# Side-chain replacements in an antibody Fv against an Hpt domain-containing protein

Target, an Hpt domain-containing protein from Coriobacteriia: MDEKDIAILRNANIDYEDITDRFEGNEALYLKLAELFLSDPHMANIKAAFTEGNLGEAERESHALKGVAGNLSLTSLHQLATRMNDLLKAHDEQAATALLPQLDEAYSEAIQALRAVLGK

Starting Fv (heavy chain H:, light chain L:, each numbered sequentially): VH: EVQLVESGGGLVQPGRSLRLSCTASGFKLKYFYVSWVRQAPGKGLEWVAEIQDELDDYHTEYAESVKGRFTISRDDSKSIVYLQMNSLRTEDTALYYCTRVFKLQLGDSDEFLGWMGVWGKGTTVTVSS VL: DIQMTQSPSSVSASVGDRVTITCRASQSIYSLLNWYQQKPGKAPKLLIYAASTLHSGVPSRFSGSGSGTDFTLTISSLQPEDFASYFCQQSYSYPYTFGGGTKVEME

Backbone model:
Amino acid sequence: MDEKDIAILRNANIDYEDITDRFEGNEALYLKLAELFLSDPHMANIKAAFTEGNLGEAERESHALKGVAGNLSLTSLHQLATRMNDLLKAHDEQAATALLPQLDEAYSEAIQALRAVLGK
Amino acid sequence: EVQLVESGGGLVQPGRSLRLSCTASGFKLKYFYVSWVRQAPGKGLEWVAEIQDELDDYHTEYAESVKGRFTISRDDSKSIVYLQMNSLRTEDTALYYCTRVFKLQLGDSDEFLGWMGVWGKGTTVTVSS
Amino acid sequence: DIQMTQSPSSVSASVGDRVTITCRASQSIYSLLNWYQQKPGKAPKLLIYAASTLHSGVPSRFSGSGSGTDFTLTISSLQPEDFASYFCQQSYSYPYTFGGGTKVEME
């Protein structure tokens, strides 16, 4: 990744230093996994679960999104997915519902940044 | 240099305990799962236990043959993983490897990419009367 | 538990030979299978992960294929440093399990 790509990641609160440490400088592996994330279903599944009133499914899907976001050093998305998962575990449906737009925005920002770095 | 170094092996009688240590250097342990894999003399490889990372709440898993007797733990600040082995049996005699596991969830909740990319040299445990 | 059946248990071969090792899982593991090389007195070394992806620094004469239950490791042209034991390992579910190994020996 060049300096422009790194700036794109940092502007989206994607932790480039965490990437370097976790992947041990294997940026090609990171980008391959980031490309797979572009079709990750967890955010869509969370939204569908809220629409259906299936908060058990929302909890499971937010846990999975938390894991993937953490693995890819998507700091904002990871923090919000963690908070969503914690609220659902605590059965705080009102707070979880109120958080959903912010979670979706963080997801969209991460996707947008990753698409830009991948040239898609 | 990325390394794992096992220690704490030895000769013990059945029913006794040992604690193995695995010291990591050259990388940040916190990003990885760690497994113990053992190999009895002249035999194949047997997975023993695994401890996940902080992102996955340090979850642990054990082979059925050691469950209830062995406990895996980690201290990321010291870059060390432990295997506490209680109630040792003769069938626990083996070379014990510490392995660094790179594990990622792929977009599906049931699909995981994982492999043991770094191995120590092993430490020998002999359980004999 | 998922049993991994590896065959053959040994093969005698010469430098330049094509060597094929197979591994069968007792249930589908999708593509979540790894291959390791182990030389006498040494720790195992990762060769291939996710059935077919070569680990960094592994020579291109090694290849992996398969999905579901049937997997193959191929060495297209055996070199002197390839005489070793080879193990498959499933990473789909706990407990992780290894195949019984295949010893590749000089003829």

All structures and outcomes here came from computed predictions of the interface, not from measurements.

## Aspartate in place of H:Phe32

With aspartate in place of H:Phe32, the binder was predicted to hold the target far more loosely than the starting design, which remained the incumbent. This CDR-H1 phenylalanine had only grazed target Arg22 and Glu24, too little to explain the loss, and the variant could not be placed reliably.

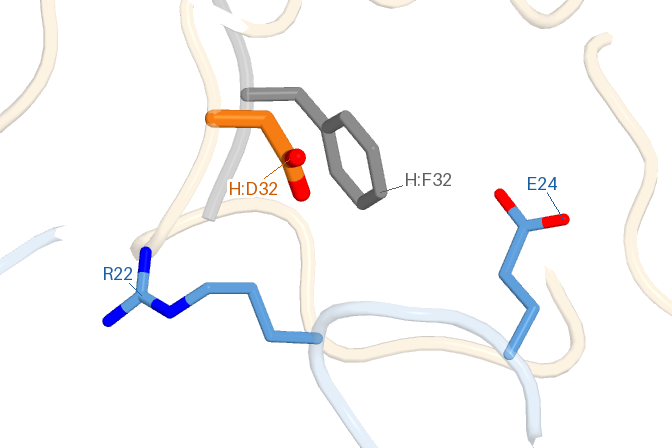
Aspartate (orange) in place of H:Phe32 (gray), with target Arg22 and Glu24 (blue). The close-ups each come from a single predicted structure, whose polar contacts are dashed; the description keeps to bonds found in a majority of the models.

## Asparagine in place of H:Phe32, valine in place of H:Leu106

Against the incumbent, this pair was predicted to be far worse. H:Leu106, in CDR-H3, had made no consistent target contact, and the variant's position was again uncertain. The previous result cast suspicion on H:32, although neither replacement was isolated.

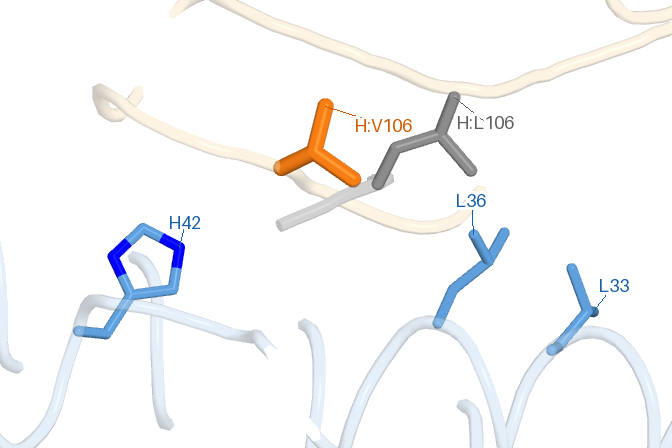
Valine in place of H:Leu106, with target Leu33, Leu36 and His42.

## Isoleucine in place of H:Leu104, proline in place of H:Gly107

According to the model, these CDR-H3 replacements likely enhanced binding. Isoleucine kept leucine's contact with target Leu33 and added Phe23 and Asn71. Proline traded glycine's backbone hydrogen bond to target His42 for packing against Leu33, Leu36, Phe37 and Val68. Fuller coverage of this hydrophobic surface probably helped, though the credit could not be divided. Both entered the incumbent.

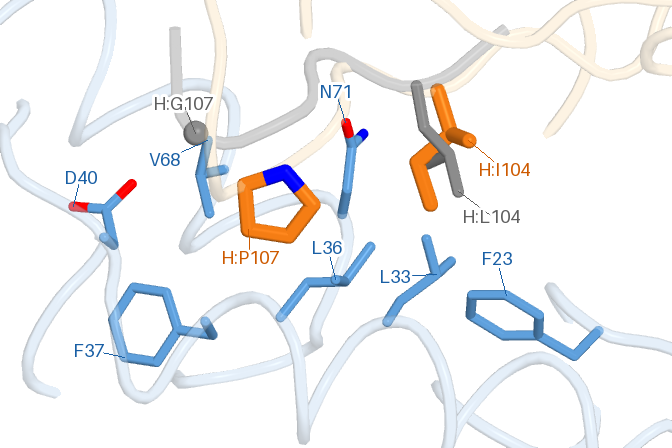
Isoleucine and proline in place of H:Leu104 and H:Gly107, with target Phe23, Leu33, Leu36, Phe37 and Val68.

## Phenylalanine in place of H:Tyr31, valine in place of H:Leu106

After these replacements, the modelled binder held on about as tightly as the incumbent, which was retained. Phenylalanine lost the hydrogen bond to target Asp18 but still lay against Asp18, Asp21 and Arg22, suggesting that the hydroxyl was dispensable. Valine, like leucine, only skimmed the target.

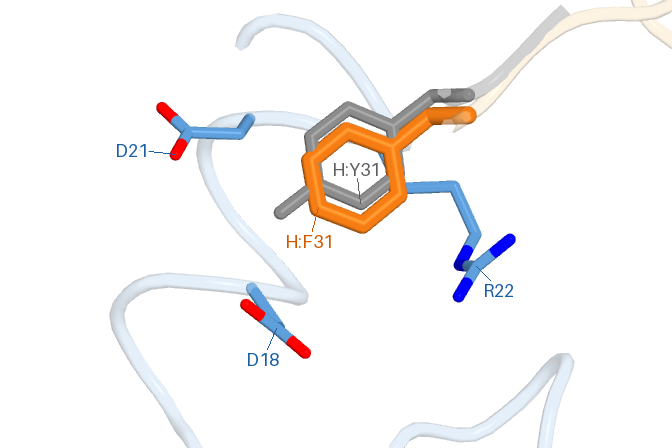
Phenylalanine in place of H:Tyr31, with target Asp18, Asp21 and Arg22.

## Phenylalanine in place of H:Ile104

This variant was computed to be roughly equivalent to the incumbent and was not kept. The ring retained target Leu33 and Asn71 and exchanged Phe23 for Leu72. Nearby, H:Pro107 lost some packing but gained a backbone hydrogen bond to target His42, so the changes may have cancelled.

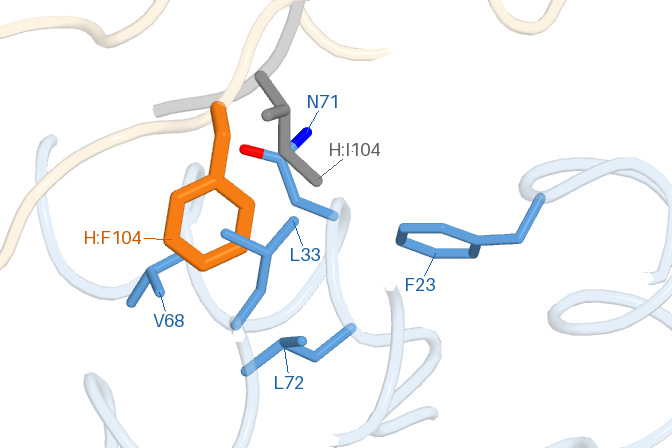
Phenylalanine in place of H:Ile104, with target Phe23, Leu33, Asn71 and Leu72.

## Alanine in place of H:Phe32, leucine in place of H:Asp108

From what the model said, this pair likely diminished binding greatly, and it was dropped. Alanine lost the contact with target Glu24, while leucine kept Leu36 and added Ser39. The salt bridge from H:Lys28 to target Asp21 also disappeared, hinting at a disturbed CDR-H1, although the leucine could have contributed to the loss.

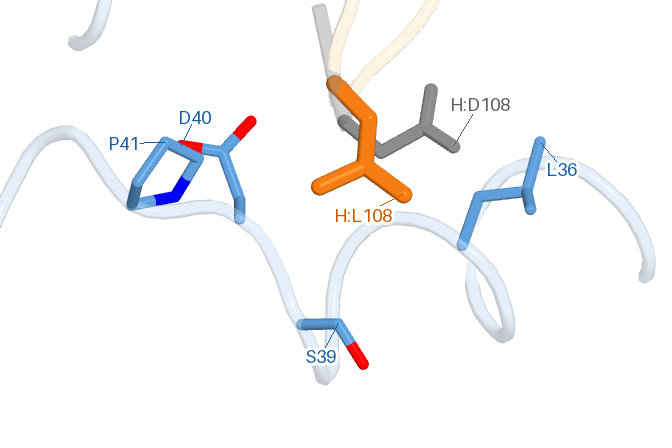
Leucine in place of H:Asp108, with target Leu36 and Ser39.

## Tryptophan in place of H:Phe102

With this CDR-H3 replacement, the binder was expected to hold on more loosely than the incumbent. Phenylalanine had rested on target Phe23 and Leu29. Tryptophan kept only Phe23, and H:Ile104 lost target Phe23 and Asn71, so the larger ring may have crowded its neighbour.

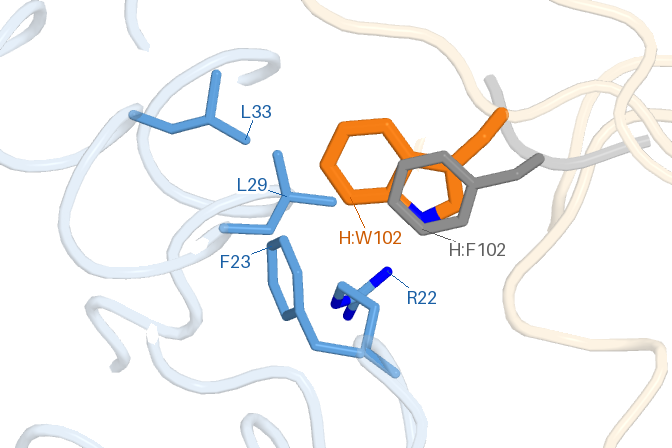
Tryptophan in place of H:Phe102, with target Phe23 and Leu29.

## Tyrosine in place of H:Asp56

Compared with the incumbent, this CDR-H2 variant was predicted to be better, and it took over. Aspartate had made no lasting contact, whereas tyrosine lay against target Gly67 and hydrogen-bonded to Asn71. Glycine leaves room for a ring to approach a helix, and that fit apparently outweighed the lost backbone hydrogen bond from H:Gln105 to target Asn71.

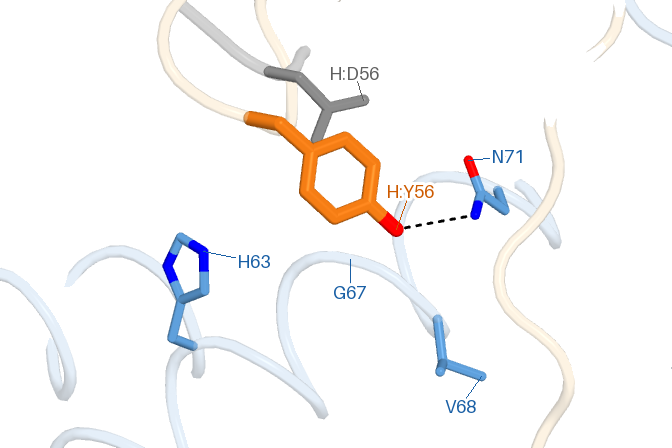
Tyrosine in place of H:Asp56, with target Gly67 and Asn71.

## Valine in place of H:Ile104

By the model's account, valine likely had little effect on binding, and isoleucine stayed. The shorter side chain lost target Phe23 but kept Leu33 and Asn71, while H:Gln105 regained its bond to target Asn71. The position appeared to accept hydrophobic residues of several sizes.

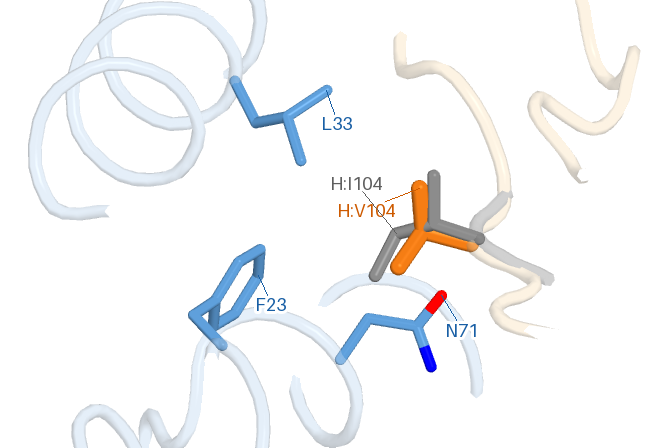
Valine in place of H:Ile104, with target Phe23, Leu33 and Asn71.

## Histidine in place of H:Phe32

After this replacement, the predicted hold was far looser than the incumbent's. Both rings merely brushed target Arg22 and Glu24, so the contacts offered no explanation. Since every variant with a smaller or more polar residue here fared badly, phenylalanine may have supported the binder's own loops.

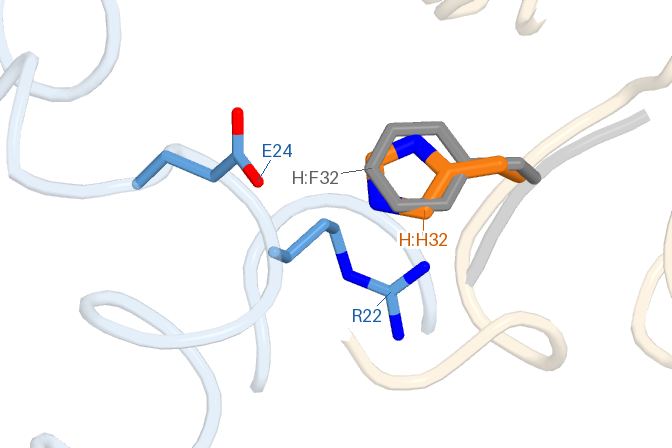
Histidine in place of H:Phe32, with target Arg22 and Glu24.

## Tyrosine in place of H:Gln105, serine in place of H:Asp108

Set against the incumbent, this CDR-H3 pair was computed to be worse. Tyrosine met target Val68 as glutamine had, and serine, like aspartate, made only glancing contacts around target Pro41. These contacts neither explained the loss nor singled out one replacement.

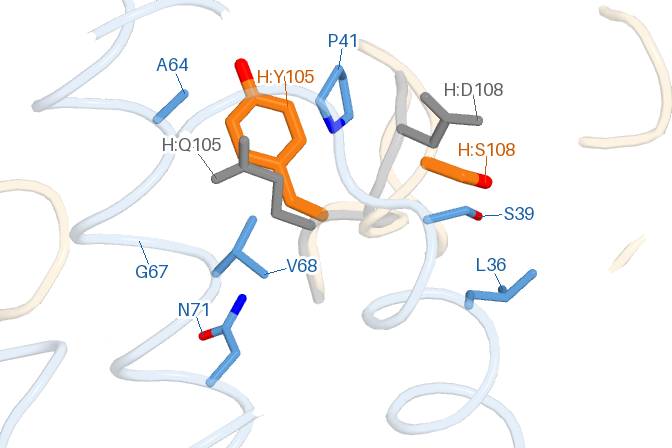
Tyrosine and serine in place of H:Gln105 and H:Asp108, with target Leu36, Ser39, Pro41 and Val68.

## Histidine in place of H:Leu55

The model indicated that this CDR-H2 replacement likely diminished binding. Leucine had packed against target Gly70, Asn71 and His78. Histidine lost Asn71 but formed hydrogen bonds to target Arg22 and His78, which perhaps failed to repay the cost of stripping water from a polar ring.

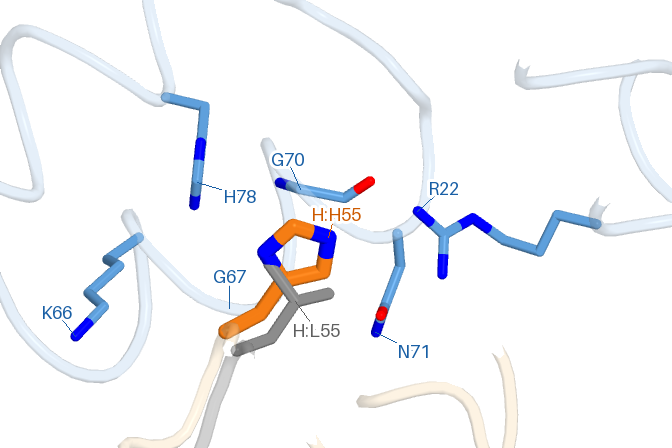
Histidine in place of H:Leu55, with target Arg22, Gly70, Asn71 and His78.

## Lysine in place of H:Tyr31

With lysine here, the modelled binder held on more loosely than the incumbent. Lysine formed salt bridges with target Asp18 and Asp21 but lost tyrosine's packing against Asp18, and H:Leu55 lost target Asn71. Exposed salt bridges compete with water and may have been worth less than the ring.

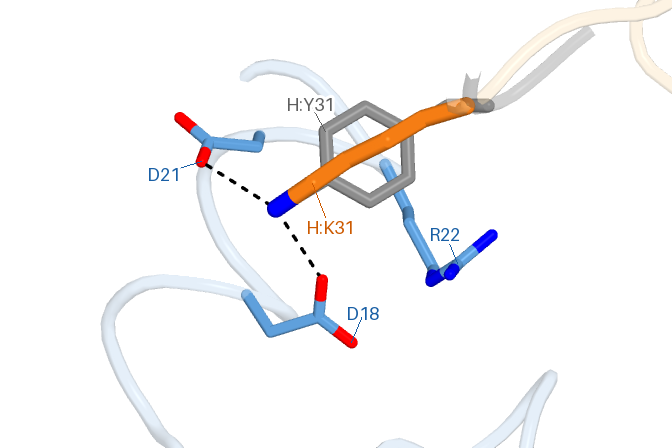
Lysine in place of H:Tyr31, with target Asp18, Asp21 and Arg22.

## Isoleucine in place of H:Leu55

Relative to the incumbent, this variant was predicted to be better, and it was carried forward. Isoleucine kept target Gly70 and His78 and exchanged Asn71 for Gly67. The two side chains are nonpolar isomers, so branching nearer the backbone presumably suited the surface formed by these glycines.

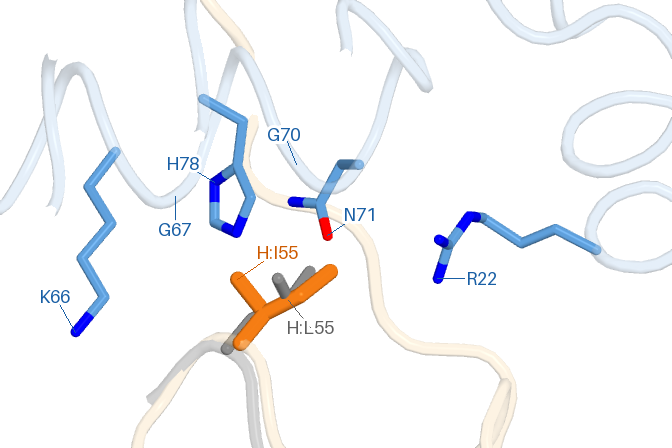
Isoleucine in place of H:Leu55, with target Gly67, Gly70, Asn71 and His78.

## Glutamate in place of H:Tyr31

According to the model, glutamate likely weakened binding. It still lay against target Arg22 and made a backbone hydrogen bond to it, but put negative charge beside Asp18 and Asp21, where the ring had rested. Repulsion and lost packing probably outweighed a new salt bridge from H:Asp53 to target Arg22.

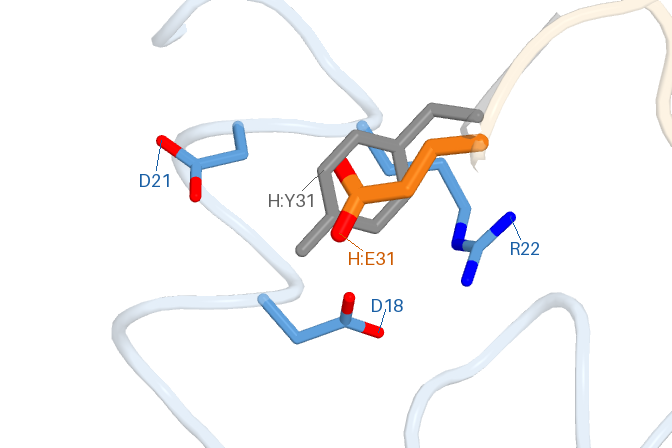
Glutamate in place of H:Tyr31, with target Asp18, Asp21 and Arg22.

## Tryptophan in place of H:Pro107

After this replacement, the binder was predicted to hold on less tightly than the incumbent. Tryptophan kept target Leu36 and made a backbone hydrogen bond to His42, but lost Phe37 and Val68. Proline's compact ring probably fitted this patch better and may also have steadied the loop.

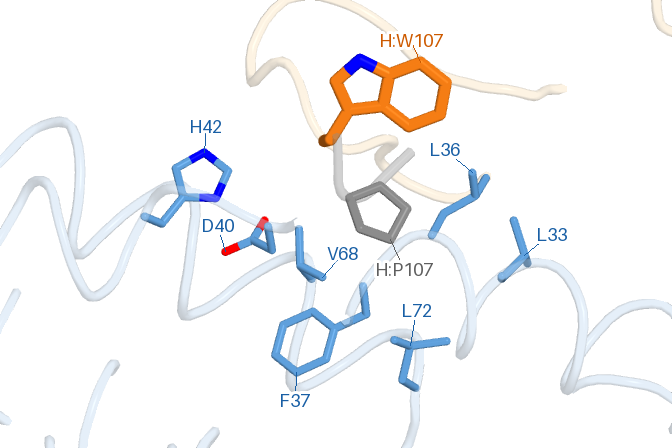
Tryptophan in place of H:Pro107, with target Leu36, Phe37, His42 and Val68.

## The final design and what the target wants

The best design carried isoleucine in place of H:Leu55, tyrosine in place of H:Asp56, isoleucine in place of H:Leu104 and proline in place of H:Gly107. It was predicted to be far better than the start, with a confidently modelled interface.

Final sequence: VH: EVQLVESGGGLVQPGRSLRLSCTASGFKLKYFYVSWVRQAPGKGLEWVAEIQDEIYDYHTEYAESVKGRFTISRDDSKSIVYLQMNSLRTEDTALYYCTRVFKIQLPDSDEFLGWMGVWGKGTTVTVSS VL: DIQMTQSPSSVSASVGDRVTITCRASQSIYSLLNWYQQKPGKAPKLLIYAASTLHSGVPSRFSGSGSGTDFTLTISSLQPEDFASYFCQQSYSYPYTFGGGTKVEME

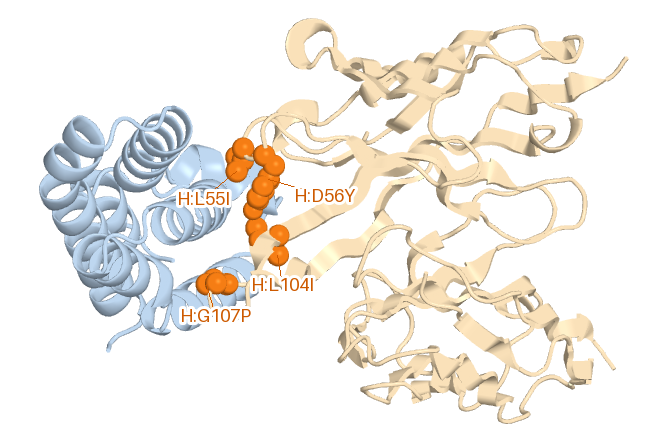
The final complex, with the target pale blue, the binder pale orange and the replaced side chains as orange spheres.

The predictions favored a heavy-chain interface built on well-fitted nonpolar side chains. In CDR-H3, that meant phenylalanine at H:102 against target Phe23 and Leu29, isoleucine, valine or phenylalanine at H:104 against target Leu33, and proline at H:107 against target Leu36, Phe37 and Val68. In CDR-H2, it meant isoleucine at H:55 and tyrosine at H:56 over target Gly67, Gly70 and Asn71.

In CDR-H1, they favored an aromatic ring at H:31 and, above all, phenylalanine at H:32, despite its sparse contacts. Salt bridges from H:Lys28, H:Asp57 and H:Arg100 reached target Asp21, Lys66 and Glu24, respectively, though these positions were never varied.

The predictions argued against small or polar residues at H:32, either charge at H:31, histidine at H:55, and tryptophan at H:102 or H:107. They generally favored keeping good packing over trading it for a new hydrogen bond or salt bridge.